# Nanobody swaps against a DUF4412 domain-containing protein

Methionine marks this site on a DUF4412 domain-containing protein from Xanthomonadales, recurring along its strands among other nonpolar residues and a few charged loops. No binding was measured here: every structure and outcome is a prediction.

Target sequence: MIFARSRAALPRLVFAAALLVSGTALAGPKEDMLALSKKFLALRSYHVTMISSDKRVPKTEMDFVAPDRYRMDSPPMGAQYMIGDTMYMTVDGRTMRIPMPKGMVSQWREPTRVFREVNALQIEALGTEAVNGKPAKKYRFAQSGAQATSTLMWVGADGYPIKMETSGGAGKRAYTMTMFYSRFNDPSIKIDIPK

Starting nanobody: QVQLVESGGGSVQPGESLRLSCQASGRFFGILFMAWYRQAPGKQRELVARILYDGSTVYGDSAWGRFTISRDNTRNTVYLQMTSLNVEDTAVYYCNGFFLSSRYPFYVEDYWGRGTQVTVSS

Modelled complex:
Amino acid sequence: MIFARSRAALPRLVFAAALLVSGTALAGPKEDMLALSKKFLALRSYHVTMISSDKRVPKTEMDFVAPDRYRMDSPPMGAQYMIGDTMYMTVDGRTMRIPMPKGMVSQWREPTRVFREVNALQIEALGTEAVNGKPAKKYRFAQSGAQATSTLMWVGADGYPIKMETSGGAGKRAYTMTMFYSRFNDPSIKIDIPK
Amino acid sequence: QVQLVESGGGSVQPGESLRLSCQASGRFFGILFMAWYRQAPGKQRELVARILYDGSTVYGDSAWGRFTISRDNTRNTVYLQMTSLNVEDTAVYYCNGFFLSSRYPFYVEDYWGRGTQVTVSS
């Protein structure tokens, strides 16, 4: 452990990736994902509900407002904000302002990085499947190596990801995190620095 | 998961000094801050000192001017140097840390050590 940054094993695409697609019928799955990445990075706002298979991790609600504002609500911690290079959270009943390393959060949305990560994926189209009663195109992403993970993504008719599911680990350490995306470009989503 | 282990507690006389240590181990993406809290019998747990990622510090009222929090990033350790101890400082001292999860994006986890007893008596 270090007071400096620890290198996390979690796939960074979980943070940045909601990738992709309005490809033509002629585009391959990777071209579909690259196109979706561009569209997603252009979003002004969205909402995410995150659900972990680990029952110790509470259901988390997240809002995003471009270019760099995030609000997460994860009981019992209450609302946590990442705005620019600063985290805000309540500790002992008071709002704390916690500086973070420059660029730590913004790297998740850096376009060159995002496209490099998509280009390194093995991507398989899995056809169409319903999500909450609406048809969605399903894709599988696999990363091999020391930190193998598997990610499923469902892309709605408007070309945005509506569900993602990442699985990793083995045996008793197996985990799944499911994310539901909604409220794309919803102007009612606002994130202000907490008082 | 993260483990926090305190050491350095003990019995001392008024006016003496002690240095507490807390070593963190385990898997995490990053540390937001580390802190010392204390709880005397029949009292609520109170903040003693906190050191943030950037090295800035916050002290509780009871620690002001007498205690110093510091860290050694190479040993994953935070320290509390306590001077001019008095009987009111008798308490269990707990290490606390807030960590960015290595498994779940944006998820913050807090961890507590088991505590180390500090007793000041003549």
């Amino acid at each position: 452990m270090i007071f400096a940054r620890s290198r996390a094993a979690l796939p960074r695409l979980v943070f940045a990736a909601a990738l992709l697609v309005s490809g033509t019928a002629l585009a391959g799955p990777k071209e579909d994902m690259l196109a979706l990445s561009k569209k997603f990075l252009a979003l002004r706002s969205y909402h995410v509900t995150m659900i972990s298979s680990d029952k110790r991790v509470p259901k988390t609600e997240m809002d995003f407002v471009a270019p760099d504002r995030y609000r997460m609500d994860s009981p019992p911690m209450g609302a946590q904000y990442m705005i620019g290079d600063t985290m805000y959270m309540t500790v002992d009943g008071r709002t704390m302002r916690i500086p973070m390393p420059k660029g730590m959060v913004s790297q998740w949305r850096e376009p060159t990085r995002v496209f490099r990560e998509v280009n390194a994926l093995q991507i398989e189209a899995l056809g169409t499947e319903a999500v909450n009663g609406k048809p969605a195109k399903k894709y599988r992403f696999a990363q091999s190596g020391a930190q193998a993970t598997s990610t499923l993504m469902w892309v709605g008719a408007d070309g945005y990801p509506i569900k993602m599911e990442t699985s990793g680990g083995a045996g008793k350490r197996a985990y799944t995190m499911t994310m539901f995306y909604s409220r794309f470009n919803d102007p009612s989503i606002k994130i202000d620095i907490p008082k | 998961q993260v483990q926090l282990v305190e050491s350095g507690g003990g019995s001392v006389q008024p006016g003496e000094s002690l240095r507490l240590s807390c070593q963190a181990s385990g898997r995490f993406f990053g540390i937001l801050f580390m802190a010392w809290y204390r709880q005397a019998p029949g009292k609520q747990r109170e903040l003693v000192a906190r050191i943030l990622y950037d090295g800035s510090t916050v002290y509780g009222d009871s620690a002001w001017g007498r205690f110093t929090i510091s860290r050694d990033n190479t040993r994953n350790t935070v320290y509390l140097q306590m001077t001019s101890l008095n009987v009111e400082d008798t308490a269990v001292y707990y290490c606390n840390g807030f960590f960015l999860s290595s498994r779940y994006p944006f998820y913050v986890e807090d961890y507590w050590g088991r505590g180390t007893q500090v007793t000041v008596s003549s």

Numbering runs sequentially along each chain, without an antibody scheme. Every swap was made in the binder and compared with the parent sequence, the best design at that point.

## CDR loops around the target's methionines

After G30->D + S101->D in round 1, the binder showed a large loss in predicted affinity. Neither original residue, in CDR1 and CDR3 respectively, had a steady contact, so lost contacts did not explain why the variant could not be placed reliably.

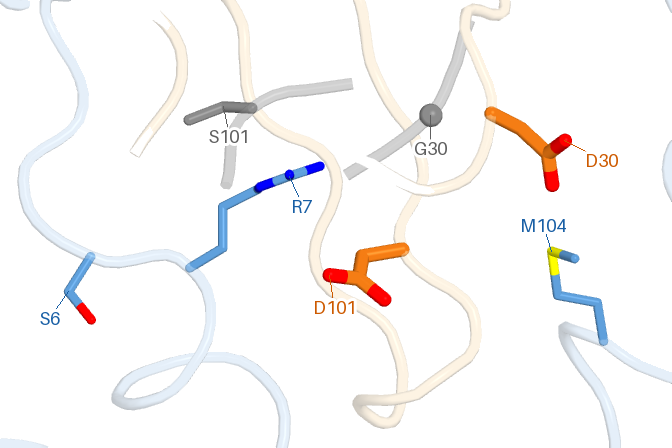
G30->D + S101->D near target S6, R7 and M104, with old side chains gray, new ones orange and target residues blue. Each close-up shows one of several predicted models, with close polar atoms joined by dashes; the text counts only contacts that most of the models share.

Round 2, I31->M + R103->Y + V108->L, sent predicted binding sharply downward. Binder I31 had touched target M1, binder R103 had formed a salt bridge with target D54, and binder V108 had nestled among target M77, Q80, M87 and M89. No dependable pose emerged to separate the effects.

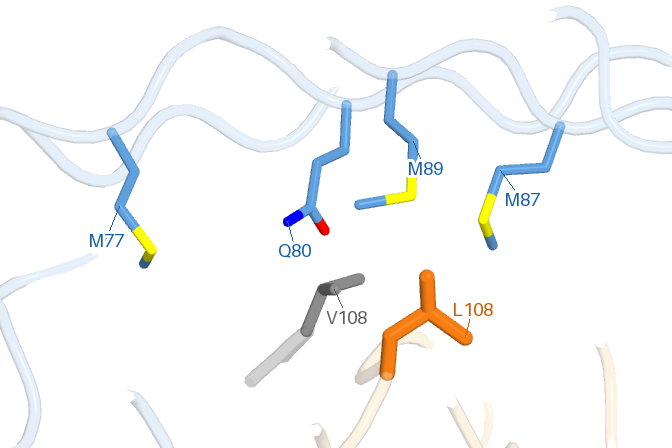
V108->L beside target M77, Q80, M87 and M89.

Round 3 tested I31->M + L100->D, and the modelled binder was likely much looser, with its placement uncertain. Binder L100 had grazed target M87, M100 and M104, nonpolar neighbors that may have accommodated a charge poorly.

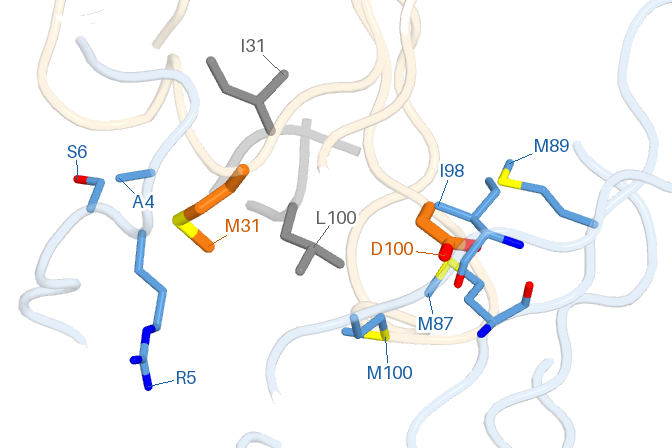
I31->M + L100->D, laid onto the earlier pose, with target A4, R5, S6, M87, M89, I98 and M100.

The predicted affinity of the I31->F + D54->T variant in round 4 sank far below the parent's. The original residues had touched target M1 and P99, respectively, and the new complex was unresolved. Binder I31 was a recurring suspect but had never been changed alone.

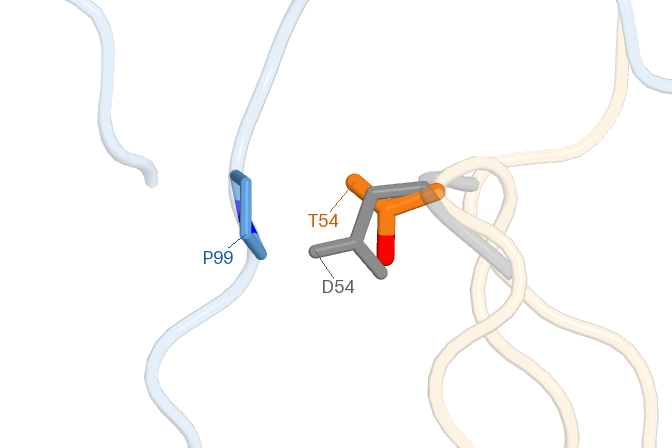
D54->T, laid onto the earlier pose, beside target P99.

Introducing R103->M + F106->A in round 5 gave no real shift in predicted binding. Binder M103 lost the salt bridge, while binder A106 exchanged a hydrophobic cluster (target F15, Y70, M72, M82 and W108) for a backbone hydrogen bond to target Y181. Because the pose was different, the tie did not show that the original contacts were dispensable.

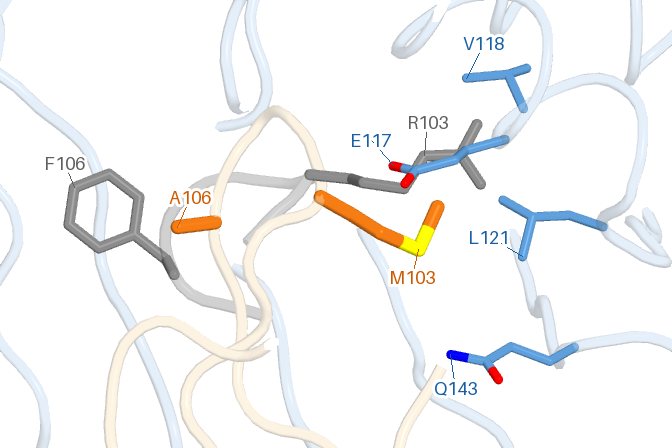
F106->A + R103->M, with the old binder laid onto the new pose, near target E117, V118, L121 and Q143.

After D54->F + S102->W in round 6, computed affinity fell steeply. Binder D54 had rested against target P99, and binder S102 had brushed target A8, A9 and L10. The rings may have been too bulky, but no credible pose was available to check. The starting design remained the parent.

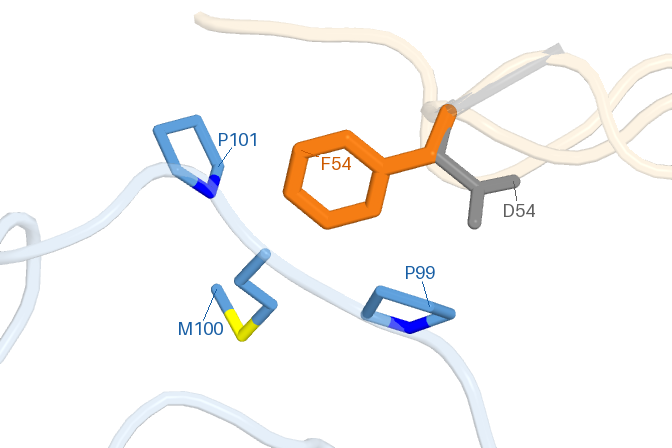
D54->F, laid onto the earlier pose, beside target P99, M100 and P101.

## CDR1 and the aromatic residues

Round 7, G30->D + F106->Y, moved predicted binding upward. Where glycine had no steady partner, binder D30 formed a salt bridge with target R5. Binder Y106 kept target M72, M82 and W108 but lost F15 and Y70, and binder Y53 and N73 gained contact with target I2. The charge pairing plausibly helped, though neither swap was isolated. Both were carried forward.

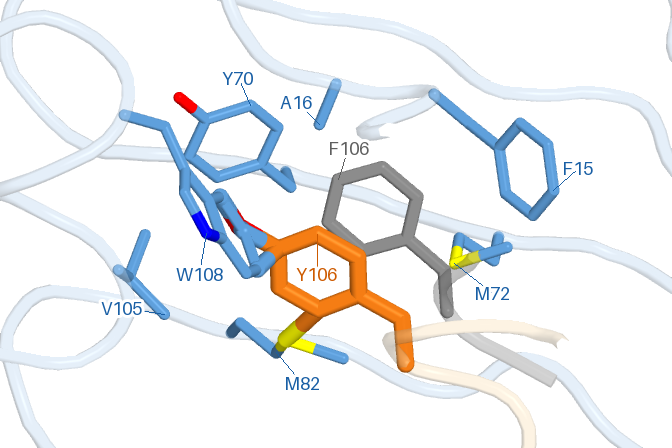
F106->Y among target F15, A16, Y70, M72, M82, V105 and W108.

Round 8 tested F29->D + Y106->F, and the modelled binder was likely on par with the parent, which was retained. Position 106 kept its partners. In a shifted pose, binder position 29 traded target L10 and M104 for A9 and a salt bridge with R12, while binder D30 lost its bridge to target R5. These changes may have offset each other.

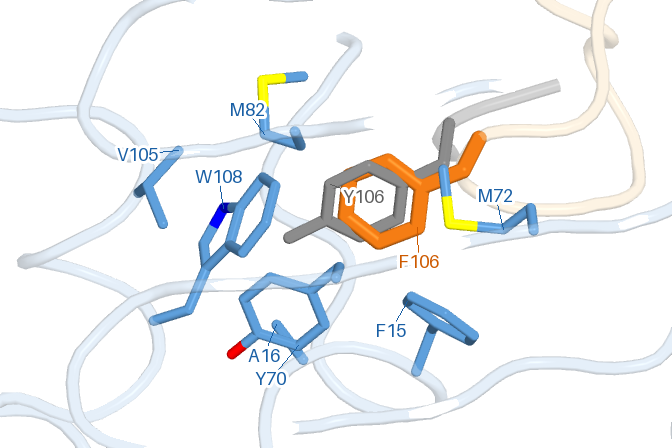
Y106->F among target F15, A16, Y70, M72, M82, V105 and W108.

The predicted affinity of the Y53->S + Y107->S variant in round 9 dropped far below the parent's. Binder Y53 in CDR2 had covered target I2, M100 and P101, and binder Y107 had lain against target P58. The pose shifted and the serines made only glancing contacts, suggesting that they were too small to cover these nonpolar surfaces.

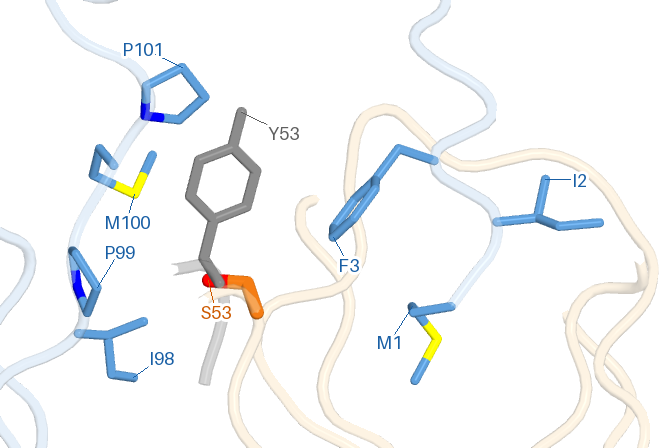
Y53->S near target M1, I2, F3, I98, P99, M100 and P101.

Introducing F29->N + F33->M + S101->D in round 10 improved predicted binding. Binder N29 gave up target L10 and M104 and only skimmed A4, binder M33 kept target M96 and I98 but lost V91, and binder D101 had no steady partner. The gain may have come from the shifted pose, in which binder L32 reached target M100 and binder R103 regained its bridge to target D54. All three swaps entered the parent, which now held both swaps from round 1, so their effect apparently depended on context.

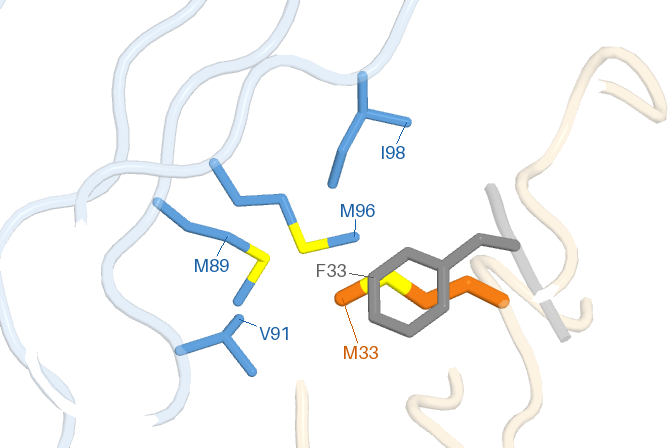
F33->M beside target M89, V91, M96 and I98.

## CDR3 and its neighbors on the target's strands

After L52->M + P105->L in round 11, the binder showed a loss in predicted affinity. Binder M52 preserved contact with target M96, and binder L105 reached target A9, where proline had no steady partner. However, binder L32, R103 and Y104 lost contacts with target I98, Y175 and S53, respectively. Removing the rigid proline may have unsettled CDR3.

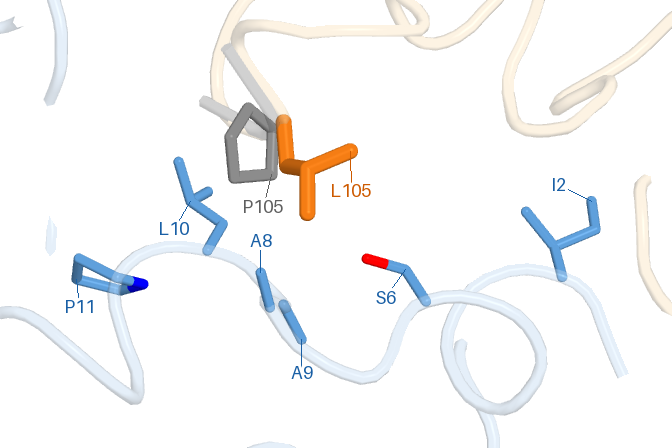
P105->L near target I2, S6, A8, A9, L10 and P11.

Round 12, R103->N + Y104->N + Y106->R, drove predicted binding far downward and left no trustworthy pose. Besides the salt bridge at 103, it removed binder Y104, which had hydrogen-bonded to target S52 and S53, and binder Y106, by now set among target M50, V57, T60, M72 and M177. Arginine probably suited that largely nonpolar patch poorly.

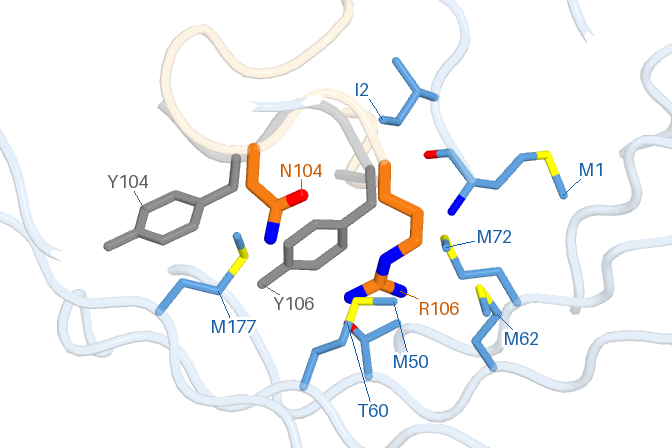
Y106->R + Y104->N, laid onto the earlier pose, with target M1, I2, M50, T60, M62, M72 and M177.

Round 13 tested L32->M + F98->Y, and the modelled binder was likely about as tight as the parent, which stayed. Binder M32 kept target M100 but lost M87 and I98, while binder Y98 kept target M89 and V91 but lost M77. The similar side chains seemed tolerated despite thinner packing.

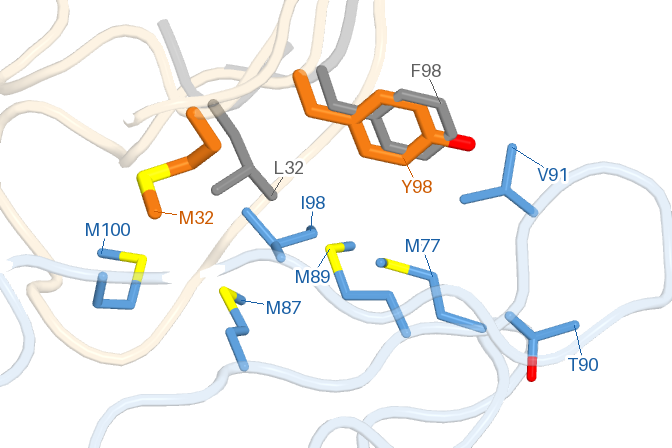
L32->M + F98->Y among target M77, M87, M89, T90, V91, I98 and M100.

The predicted affinity of the Y53->E + Y106->D variant in round 14 fell far below the parent's, and no reliable complex formed. Acids replaced the rings facing target M100 and P101 and the patch around target M72. Burying charge against these surfaces was a likely cost.

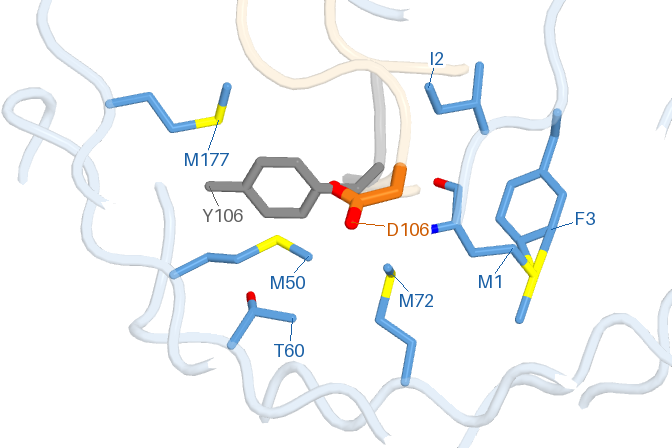
Y106->D, laid onto the earlier pose, with target M1, I2, F3, M50, T60, M72 and M177.

Introducing M33->I + Y106->F + Y107->L in round 15 brought a decline in predicted binding. Binder I33 kept target I98 but lost M96. Binder F106 kept target M72 but otherwise moved to L10, V14 and M62, while binder L107 lost target P58 and merely grazed V57. Preserving hydrophobic character without shape was apparently insufficient.

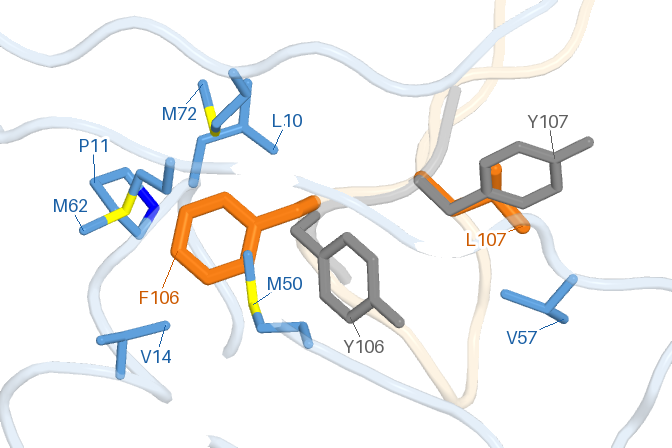
Y106->F + Y107->L near target L10, P11, V14, M50, V57, M62 and M72.

After R103->N + Y104->H in round 16, the binder gained predicted affinity, and both swaps were kept. Binder N103 retained target Y175, shedding both the salt bridge to target D54 and a like-charge approach to target R56. The smaller binder H104 kept target V57 and the hydrogen bond to S52, while binder L100 and P105 gained target L10 and L13. Relieved repulsion may have helped. R103->N had also appeared in round 12, pointing to its companions there as the likelier problem.

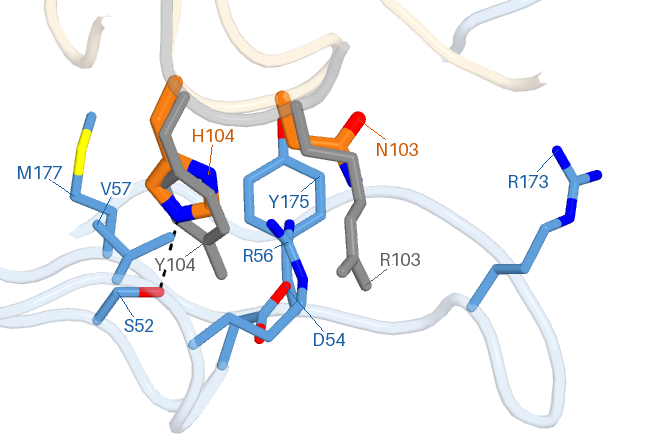
Y104->H + R103->N among target S52, D54, R56, V57, R173, Y175 and M177.

## The whole interface

The round 16 design was the overall best, with a confidently modelled interface and predicted binding far better than the start. It carried F29->N + G30->D + F33->M + S101->D + R103->N + Y104->H + F106->Y.

Final nanobody: QVQLVESGGGSVQPGESLRLSCQASGRFNDILMMAWYRQAPGKQRELVARILYDGSTVYGDSAWGRFTISRDNTRNTVYLQMTSLNVEDTAVYYCNGFFLDSNHPYYVEDYWGRGTQVTVSS

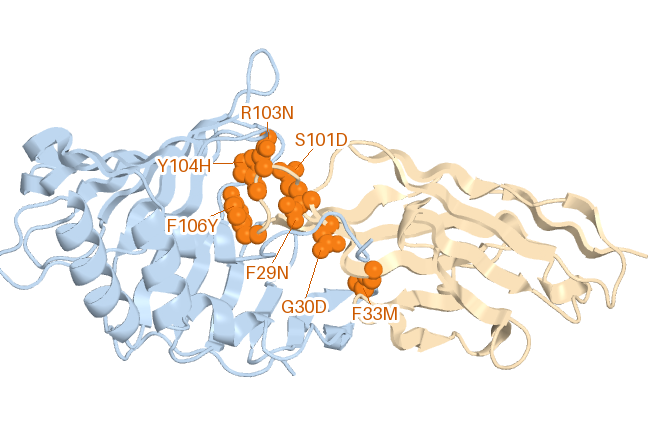
The final complex, with target pale blue, binder pale orange and side chains that differ from the start as orange spheres.

The predictions favored nonpolar side chains at binder positions 32, 33, 52 and 98, covering target M87, M89, V91, M96, I98 and M100. They also favored tyrosine at binder 53 against target M100 and P101, at 106 against the patch around target M72, and at 107 against target V57 and P58.

Polar contacts completed the modelled interface. Binder Y37 and R50, never varied, held target D92, and binder D101 and E109 paired with target R56. Nearby, the predictions favored a neutral residue at binder 103 and a ring at 104 able to hydrogen-bond to target S52.

They disfavored combinations that placed charge at binder 53, 100 or 106, shrank Y53 or Y107, or replaced I31, D54 or P105. Since every swap came with others, these preferences remain inferences about individual positions.